Student: The target is an Hpt domain-containing protein from Tateyamaria, possibly just one domain of it: MAIDHDALKKLLDIVGGDPEDLAEFIEDFIEIAPNLVAEMRDGSSAADWEKVRIAAHTLKSNAKDLGAPDLSELSKALEDQCKTGNTAESVVLIDQIAAQTTAATAGLSEIDPATL

The starting antibody Fv, numbered sequentially along each chain, is: VH: DVQLQESGPSLVKPSQTLSLTCSVTGDSVARNAWSWIRKFPGNRLEYMGYVDSEGDTYYNPSLKSRISITRDTSKNQYYLDLNSVTTEDTATYYCANGELEYWGQGTLVTVSA VL: DIVLTQSPATLSVTPGNSVSLSCRASQSVWRFLHWYQQKSHESPRLLIKFAKFLESGIPSRFSGSGSGTDFTLSINSVETEDFGMYFCQQSFQLPLTFGGGTKLEIK

In silico complex, binder last:
């Protein structure tokens, strides 16, 4: 998985340069991202597209900041589908987001913030 | 360096549209997200919505589609329209950037017959 | 919507003493919790971002802690300029929401 190390360096600067603080954000994302995918699935199953849109928006922003641009772009695509009502392909897109979430969290688990 | 300034009427009659302007300096309206927030009497803050760098909007469902946020990138301004106001819309209205780091000074709008 | 509950509603303190203000979220917002100060006739001023990171220009007597659902803003040795309203705000989920505020007033 290609994690964007420049994004992580920027986040490290924002949190004051302490690798332990960056590690906390990474740990949060590893837990947050699968929860957001679950929200997307719950919303899609209930035809609650605002719930899906909100979860997609949150994942888009967090994935970008934590160096997972492919996941961020998929999340943006889902957010856009929900905004426009073009949700016919959303289950497939949610499955793609779930797969990229697994890949991104695995890649982030291997990052040592102290080596950035 | 980023400064925001609200402008518009201080008094609006019930059933009319409340229209406010936010003038931005030190940053580009076209390149960032911009928000509206209001503070009711009694110190309750409510996030109203944003317009982002692509011109896409988000509106708090609590406003029940009465809200419209627009922008004019050539004037470096963005706008709030709130339709069909009642006395319950009396509040101080703030513009702010998307991250809510920089706020305008706020403008009190009273809705009264 | 994520509800943020601040306590106490009013906190009376003699300048020089230290205080802690509480914010509780109705569901986890992880670290996406921010603190604002609002003095009379002023706009809100960001103090703490992401639970514990002090905004540039904010005095070091302010500090924040917590994650998930329970957050604290601490002020060591309150100064007369610190009196006013304090709000927490979450940025985890739209709509963004604010706590009901804690009024810090002179005892």
């Amino acid at each position: 998985m290609a994690i964007d190390h420049d994004a992580l360096k920027k986040l490290l600067d924002i949190v004051g340069g302490d690798p332990e603080d960056l590690a906390e954000f990474i740990e949060d994302f590893i837990e947050i991202a699968p929860n957001l995918v679950a929200e997307m699935r719950d919303g899609s199953s209930a035809a609650d597209w605002e719930k899906v849109r909100i979860a997609a928006h949150t994942l888009k922003s967090n994935a970008k900041d934590l160096g997972a641009p492919d996941l961020s772009e998929l999340s943006k695509a889902l957010e856009d589908q929900c905004k426009t009502g073009n949700t016919a392909e959303s289950v497939v897109l949610i499955d793609q987001i779930a797969a990229q979430t697994t890949a991104a969290t695995a890649g982030l688990s291997e990052i040592d913030p102290a080596t950035l | 360096d980023v400064q925001l300034q609200e402008s518009g009427p201080s008094l609006v009659k019930p059933s009319q549209t409340l229209s406010l302007t936010c003038s931005v300096t030190g940053d580009s309206v076209a390149r960032n997200a911009w928000s509206w927030i209001r503070k009711f009497p009694g110190n309750r803050l409510e996030y109203m919505g944003y317009v982002d760098s692509e011109g896409d909007t988000y509106y708090n469902p609590s406003l029940k589609s009465r809200i419209s946020i627009t922008r004019d990138t050539s004037k470096n301004q963005y706008y709030l329209d709130l339709n069909s106001v009642t006395t319950e819309d009396t509040a101080t209205y703030y513009c702010a950037n998307g991250e809510l780091e920089y706020w305008g000074q706020g403008t009190l709008v009273t809705v009264s017959a | 919507d994520i509800v943020l509950t601040q306590s106490p509603a009013t906190l009376s303190v003699t300048p020089g003493n230290s205080v802690s203000l509480s914010c509780r979220a109705s569901q986890s917002v992880w670290r996406f919790l921010h603190w604002y100060q609002q003095k009379s006739h002023e706009s809100p001023r960001l103090l703490i971002k992401f639970a514990k990171f002090l905004e540039s220009g904010i005095p070091s007597r302010f500090s924040g802690s917590g994650s998930g659902t329970d957050f604290t803003l601490s002020i060591n040795s309150v100064e007369t300029e610190d009196f006013g309203m304090y709000f927490c705000q979450q940025s985890f989920q739209l709509p963004l929401t604010f706590g009901g505020g804690t009024k810090l007033e002179i005892k």

Tutor: All structures and shifts in binding here are computed predictions, with no measurement to confirm them.

Student: What does light Lys52→Phe do in the first round?

Tutor: Predicted binding is far weaker. Lys52, in CDR-L2, forms salt bridges with the target's Asp21 and Glu24. Phenylalanine has no reliable predicted placement, and probably suffers from offering those acids no charge. Lysine stays.

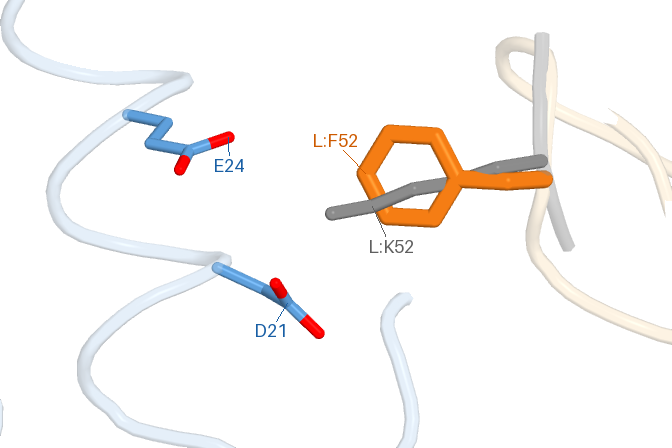
Light Lys52→Phe beside target Asp21 and Glu24, with the old side chain gray, the new one orange and target residues blue. Only one of the repeated predictions is pictured each time, with dashes for its possible hydrogen bonds; a bond that most other predictions lack is treated as absent in the text.

Student: What about heavy Glu99→Asp?

Tutor: Predicted affinity is essentially unchanged. Neither acid makes lasting contact with the target from this CDR-H3 position, so the running best keeps glutamate.

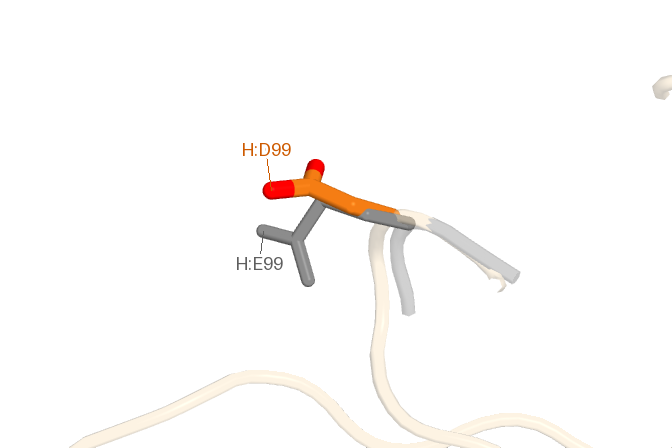
Heavy Glu99→Asp, with no target residue near enough to draw.

Student: And heavy Asp56→Thr?

Tutor: That is predicted to destabilize the complex severely. Asp56, in CDR-H2, pairs with the target's Lys83, though it also lies near the like-charged target Asp80. With threonine, the binding arrangement becomes uncertain. The acid may be worth more here than its repulsion costs, and it stays.

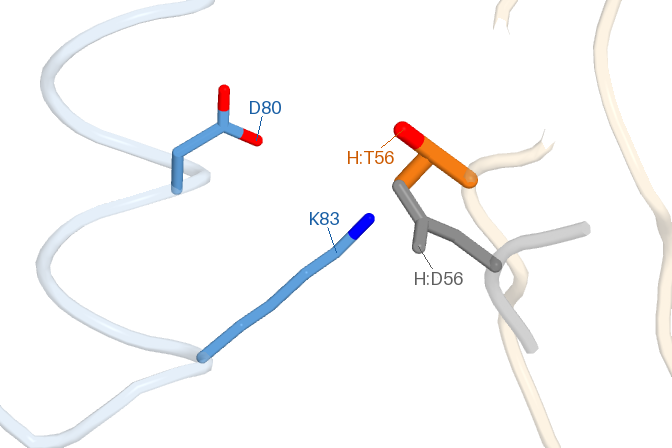
Heavy Asp56→Thr near target Asp80 and Lys83.

Student: How does heavy Tyr58→Arg fare?

Tutor: It scores far below the running best and is dropped. Tyr58, also in CDR-H2, only grazes the target's Glu50 and Arg53. The arginine variant cannot be placed with confidence, but a positive charge near target Arg53 and Lys83 could be repelled.

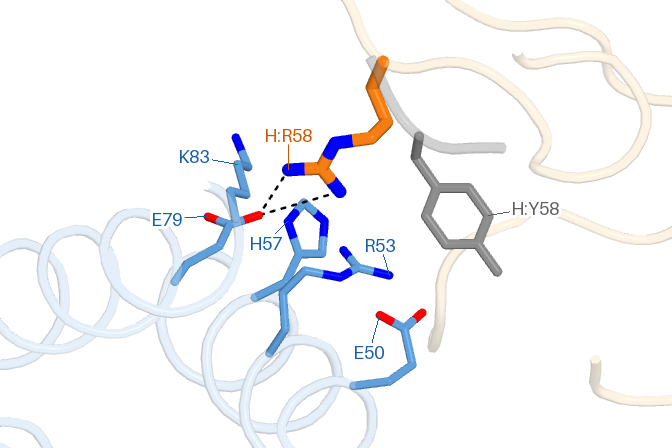
Heavy Tyr58→Arg among target Glu50, Arg53, His57, Glu79 and Lys83.

Student: What happens with light Lys52→Tyr?

Tutor: Predicted affinity falls steeply, and no dependable model of the complex emerges. Tyrosine can donate a hydrogen bond, but cannot replace the salt bridges to target Asp21 and Glu24. Both aromatic replacements suggest a need for positive charge, so lysine remains.

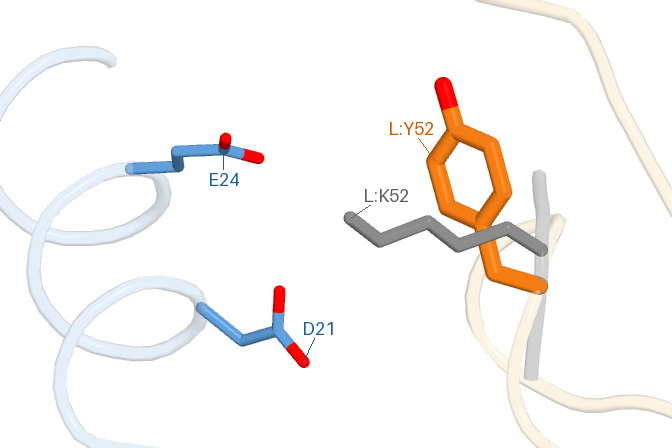
Light Lys52→Tyr beside target Asp21 and Glu24.

Student: What does light Arg31→Asn do?

Tutor: Predicted binding is much weaker, so arginine is kept. From CDR-L1, it lies against the target's Glu24, Phe25 and Asp28 and forms salt bridges with both acids. Asparagine, whose contacts are unresolved, probably lacks both the reach and the charge.

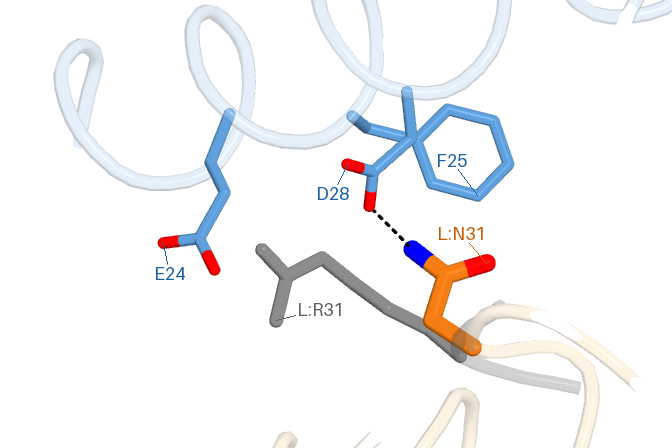
Light Arg31→Asn near target Glu24, Phe25 and Asp28.

Student: And light Arg31→Tyr?

Tutor: This too scores far below the running best, with no trustworthy placement, and is discarded. A large ring could in principle cover target Phe25, but bulk apparently cannot substitute for pairing with target Glu24 and Asp28.

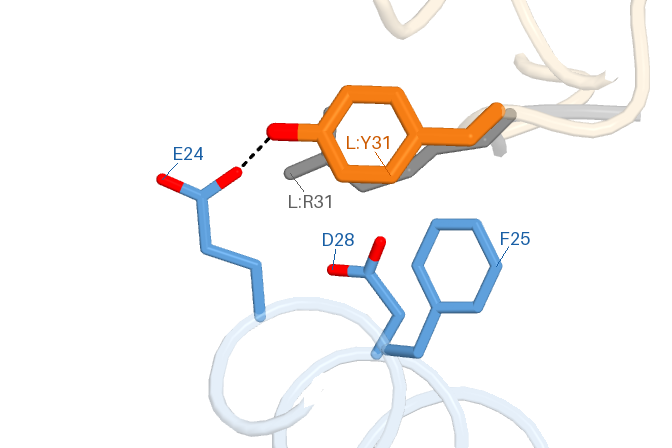
Light Arg31→Tyr near target Glu24, Phe25 and Asp28.

Student: What about light Phe53→Arg?

Tutor: The change is predicted to destabilize the complex greatly. Phe53, in CDR-L2, rests on the target's Val15, Asp21 and Phe25, and where arginine would settle is unclear. Despite the nearby acids, this partly hydrophobic spot seems to suit the ring, which stays.

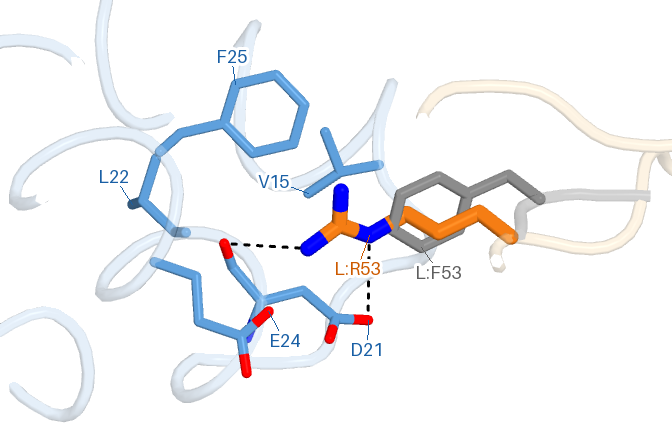
Light Phe53→Arg among target Val15, Asp21, Leu22, Glu24 and Phe25.

Student: How does light Trp30→Tyr turn out?

Tutor: Predicted affinity rises, and this becomes the running best. Both rings pack from CDR-L1 against the target's Asp28, Glu31 and Ile32. Elsewhere, light Arg31 stops packing on target Asp28 while keeping the salt bridge, and heavy Glu54 comes near the like-charged target Asp80. These contacts do not explain the gain.

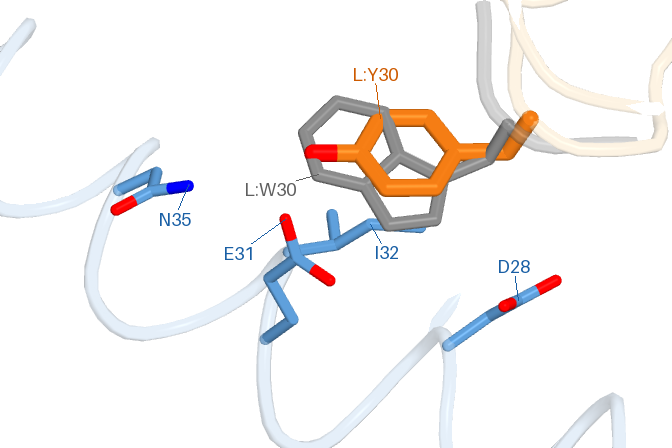
Light Trp30→Tyr beside target Asp28, Glu31, Ile32 and Asn35.

Student: With Tyr30 in place, what does light Phe50→Tyr do?

Tutor: Predicted binding holds about level. Phe50, in CDR-L2, leans on the target's Phe25, and tyrosine also reaches target Ile14. Heavy Glu54 is no longer close to target Asp80, but neither shift brings a clear benefit, so phenylalanine stays.

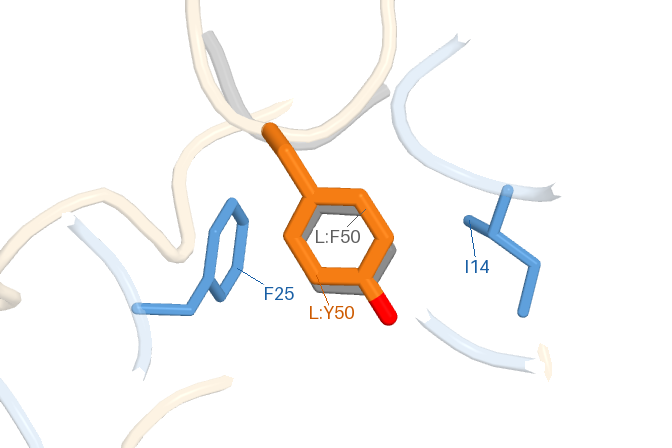
Light Phe50→Tyr beside target Ile14 and Phe25.

Student: What comes of heavy Tyr58→Asp?

Tutor: It is predicted to stabilize the complex and is carried forward. A glancing tyrosine contact gives way to a salt bridge with the target's Arg53. There are costs: Asp58 sits near target Glu79, heavy Asp56 loses its bridge to target Lys83, and heavy Thr57 loses its backbone hydrogen bond to Arg53. Given arginine's result here, negative charge appears to suit this position.

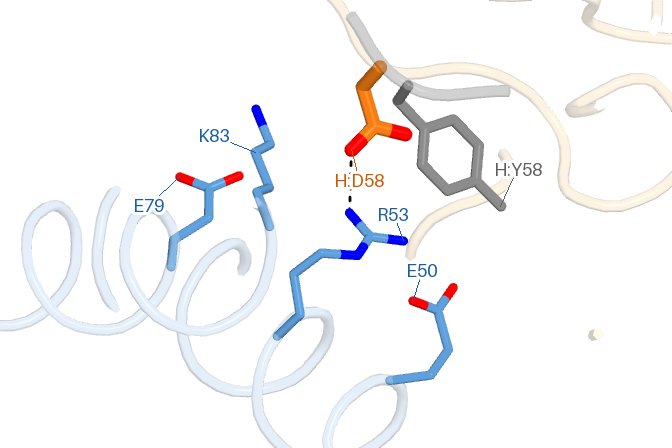
Heavy Tyr58→Asp among target Glu50, Arg53, Glu79 and Lys83.

Student: And heavy Tyr50→Ile?

Tutor: It scores about even with the running best. Tyr50, in CDR-H2, lies against the target's His57, whereas isoleucine makes no persistent contact. That packing seems to contribute little, though tyrosine is retained.

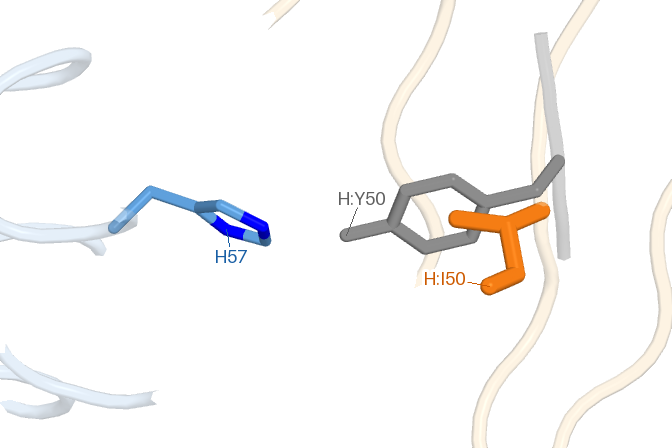
Heavy Tyr50→Ile near target His57.

Student: What about heavy Glu54→Gln?

Tutor: Predicted affinity hardly moves, and glutamate stays. Its salt bridge from CDR-H2 to the target's Lys76 disappears, and glutamine finds no regular partner. Evidently a modelled salt bridge can be dispensable.

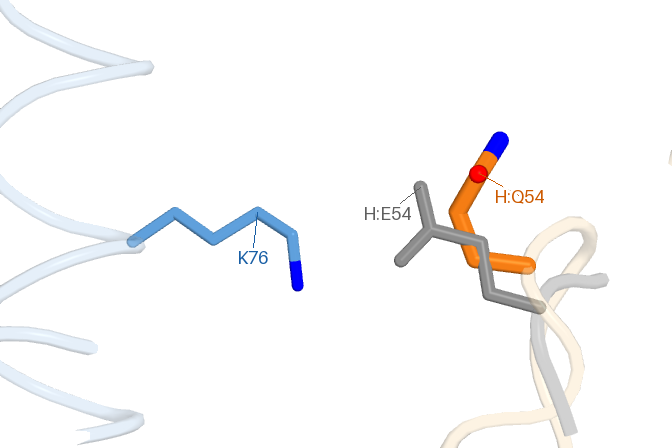
Heavy Glu54→Gln near target Lys76.

Student: How does light Arg31→Val compare?

Tutor: Predicted binding is weaker, so arginine remains. Valine still touches the target's Phe25 but gives up the packing on Glu24 and the bridges to Glu24 and Asp28. Light Tyr30 gains a hydrogen bond to target Asn35, and light Phe32 gains contact with target Ile32, without making up the loss. All three neutral replacements point toward a need for arginine's charge.

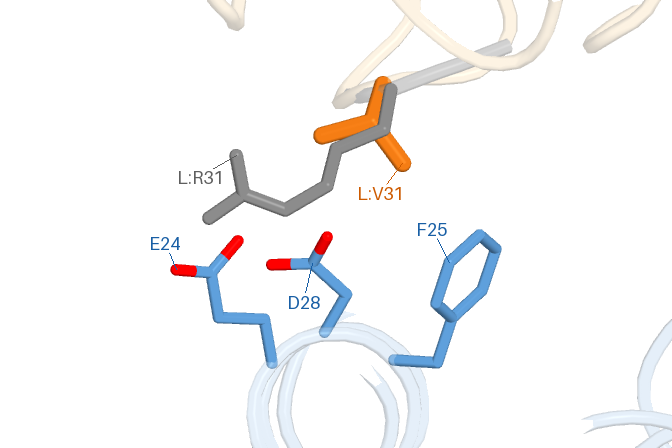
Light Arg31→Val near target Glu24, Phe25 and Asp28.

Student: What does light Phe92→Val do?

Tutor: Predicted affinity falls sharply. Phe92, in CDR-L3, covers the target's Ile32 and Thr58, and its backbone hydrogen-bonds to Thr58. Valine keeps only that bond. New contacts appear from heavy Tyr50 to target His57, heavy Asp58 to target Lys83, and light Phe32 to target Ile32, but the lost ring packing probably outweighs them. Phenylalanine is kept.

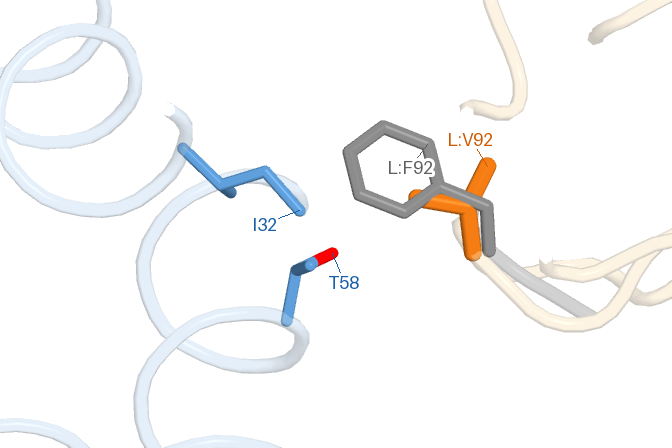
Light Phe92→Val beside target Ile32 and Thr58.

Student: And light Leu94→Ile?

Tutor: It scores above the running best and replaces it. Leucine at this CDR-L3 position contacts the target's His57, while isoleucine also reaches target Ile54. Branching nearer the backbone may fit this surface more closely. Light Tyr30 also gains a hydrogen bond to target Asn35, while light Arg31 loses its packing on target Phe25, so the benefit may not be purely local.

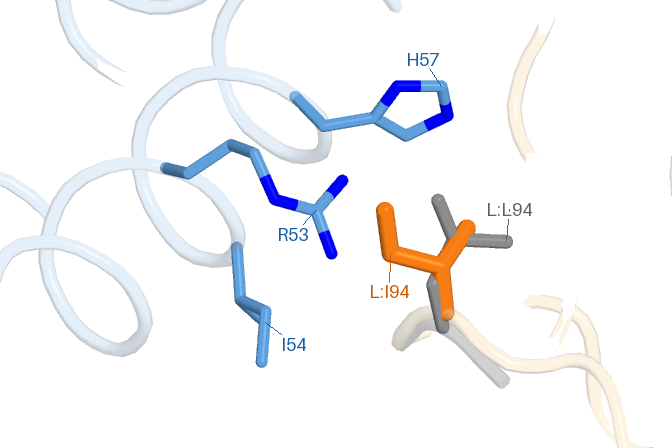
Light Leu94→Ile beside target Arg53, Ile54 and His57.

Student: What happens with the reversal, light Tyr30→Trp?

Tutor: Predicted binding is much the same, and tyrosine stays. Both rings pack on the target's Glu31 and Ile32, with tryptophan trading the hydrogen bond to target Asn35 for packing on target Asp28. Tyrosine's earlier advantage may therefore depend on the rest of the design.

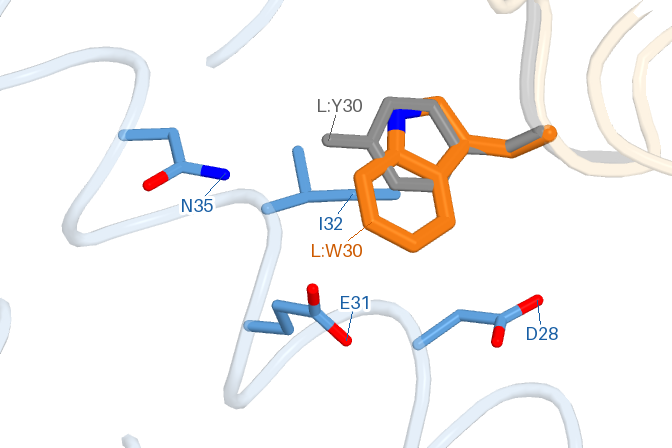
Light Tyr30→Trp beside target Asp28, Glu31, Ile32 and Asn35.

Student: Which design is best overall?

Tutor: The one carrying heavy Tyr58→Asp and light Trp30→Tyr/Leu94→Ile. Its predicted binding is far stronger than the starting design's, and its interface is modelled with confidence. Its sequence is: VH: DVQLQESGPSLVKPSQTLSLTCSVTGDSVARNAWSWIRKFPGNRLEYMGYVDSEGDTDYNPSLKSRISITRDTSKNQYYLDLNSVTTEDTATYYCANGELEYWGQGTLVTVSA VL: DIVLTQSPATLSVTPGNSVSLSCRASQSVYRFLHWYQQKSHESPRLLIKFAKFLESGIPSRFSGSGSGTDFTLSINSVETEDFGMYFCQQSFQIPLTFGGGTKLEIK

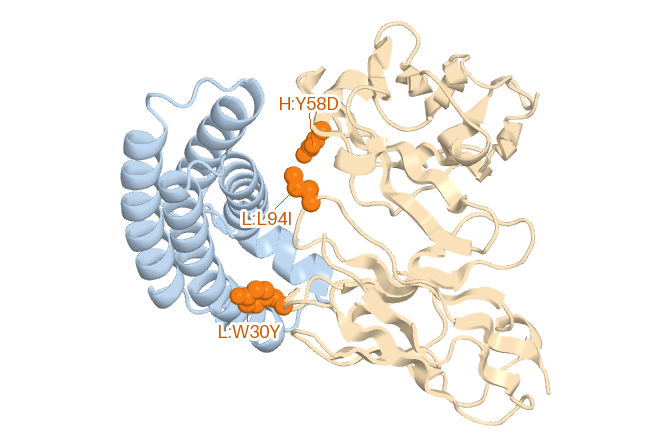
The whole final complex, with the target pale blue, the binder pale orange and side chains that differ from the start as orange spheres.

Student: So what does this target want from a binder?

Tutor: The predictions favor positive charge at light Arg31 and Lys52, facing the acidic helical surface formed by target Asp21, Glu24 and Asp28. They favor aromatic rings at light Phe53, over target Val15 and Phe25, and at light Phe92, over target Ile32 and Thr58. Isoleucine suits light position 94, against target Ile54 and His57, and either tyrosine or tryptophan serves at light position 30.

On the heavy chain, they favor acids at Asp58, paired with target Arg53, and at Asp56, which in the final model pairs with target Lys76 rather than Lys83. Heavy positions 50, 54 and 99 and light position 50 tolerate the replacements tried.

The predictions argue against neutralizing light Arg31, light Lys52 or heavy Asp56, placing arginine at heavy 58 or light 53, and shrinking the ring at light 92.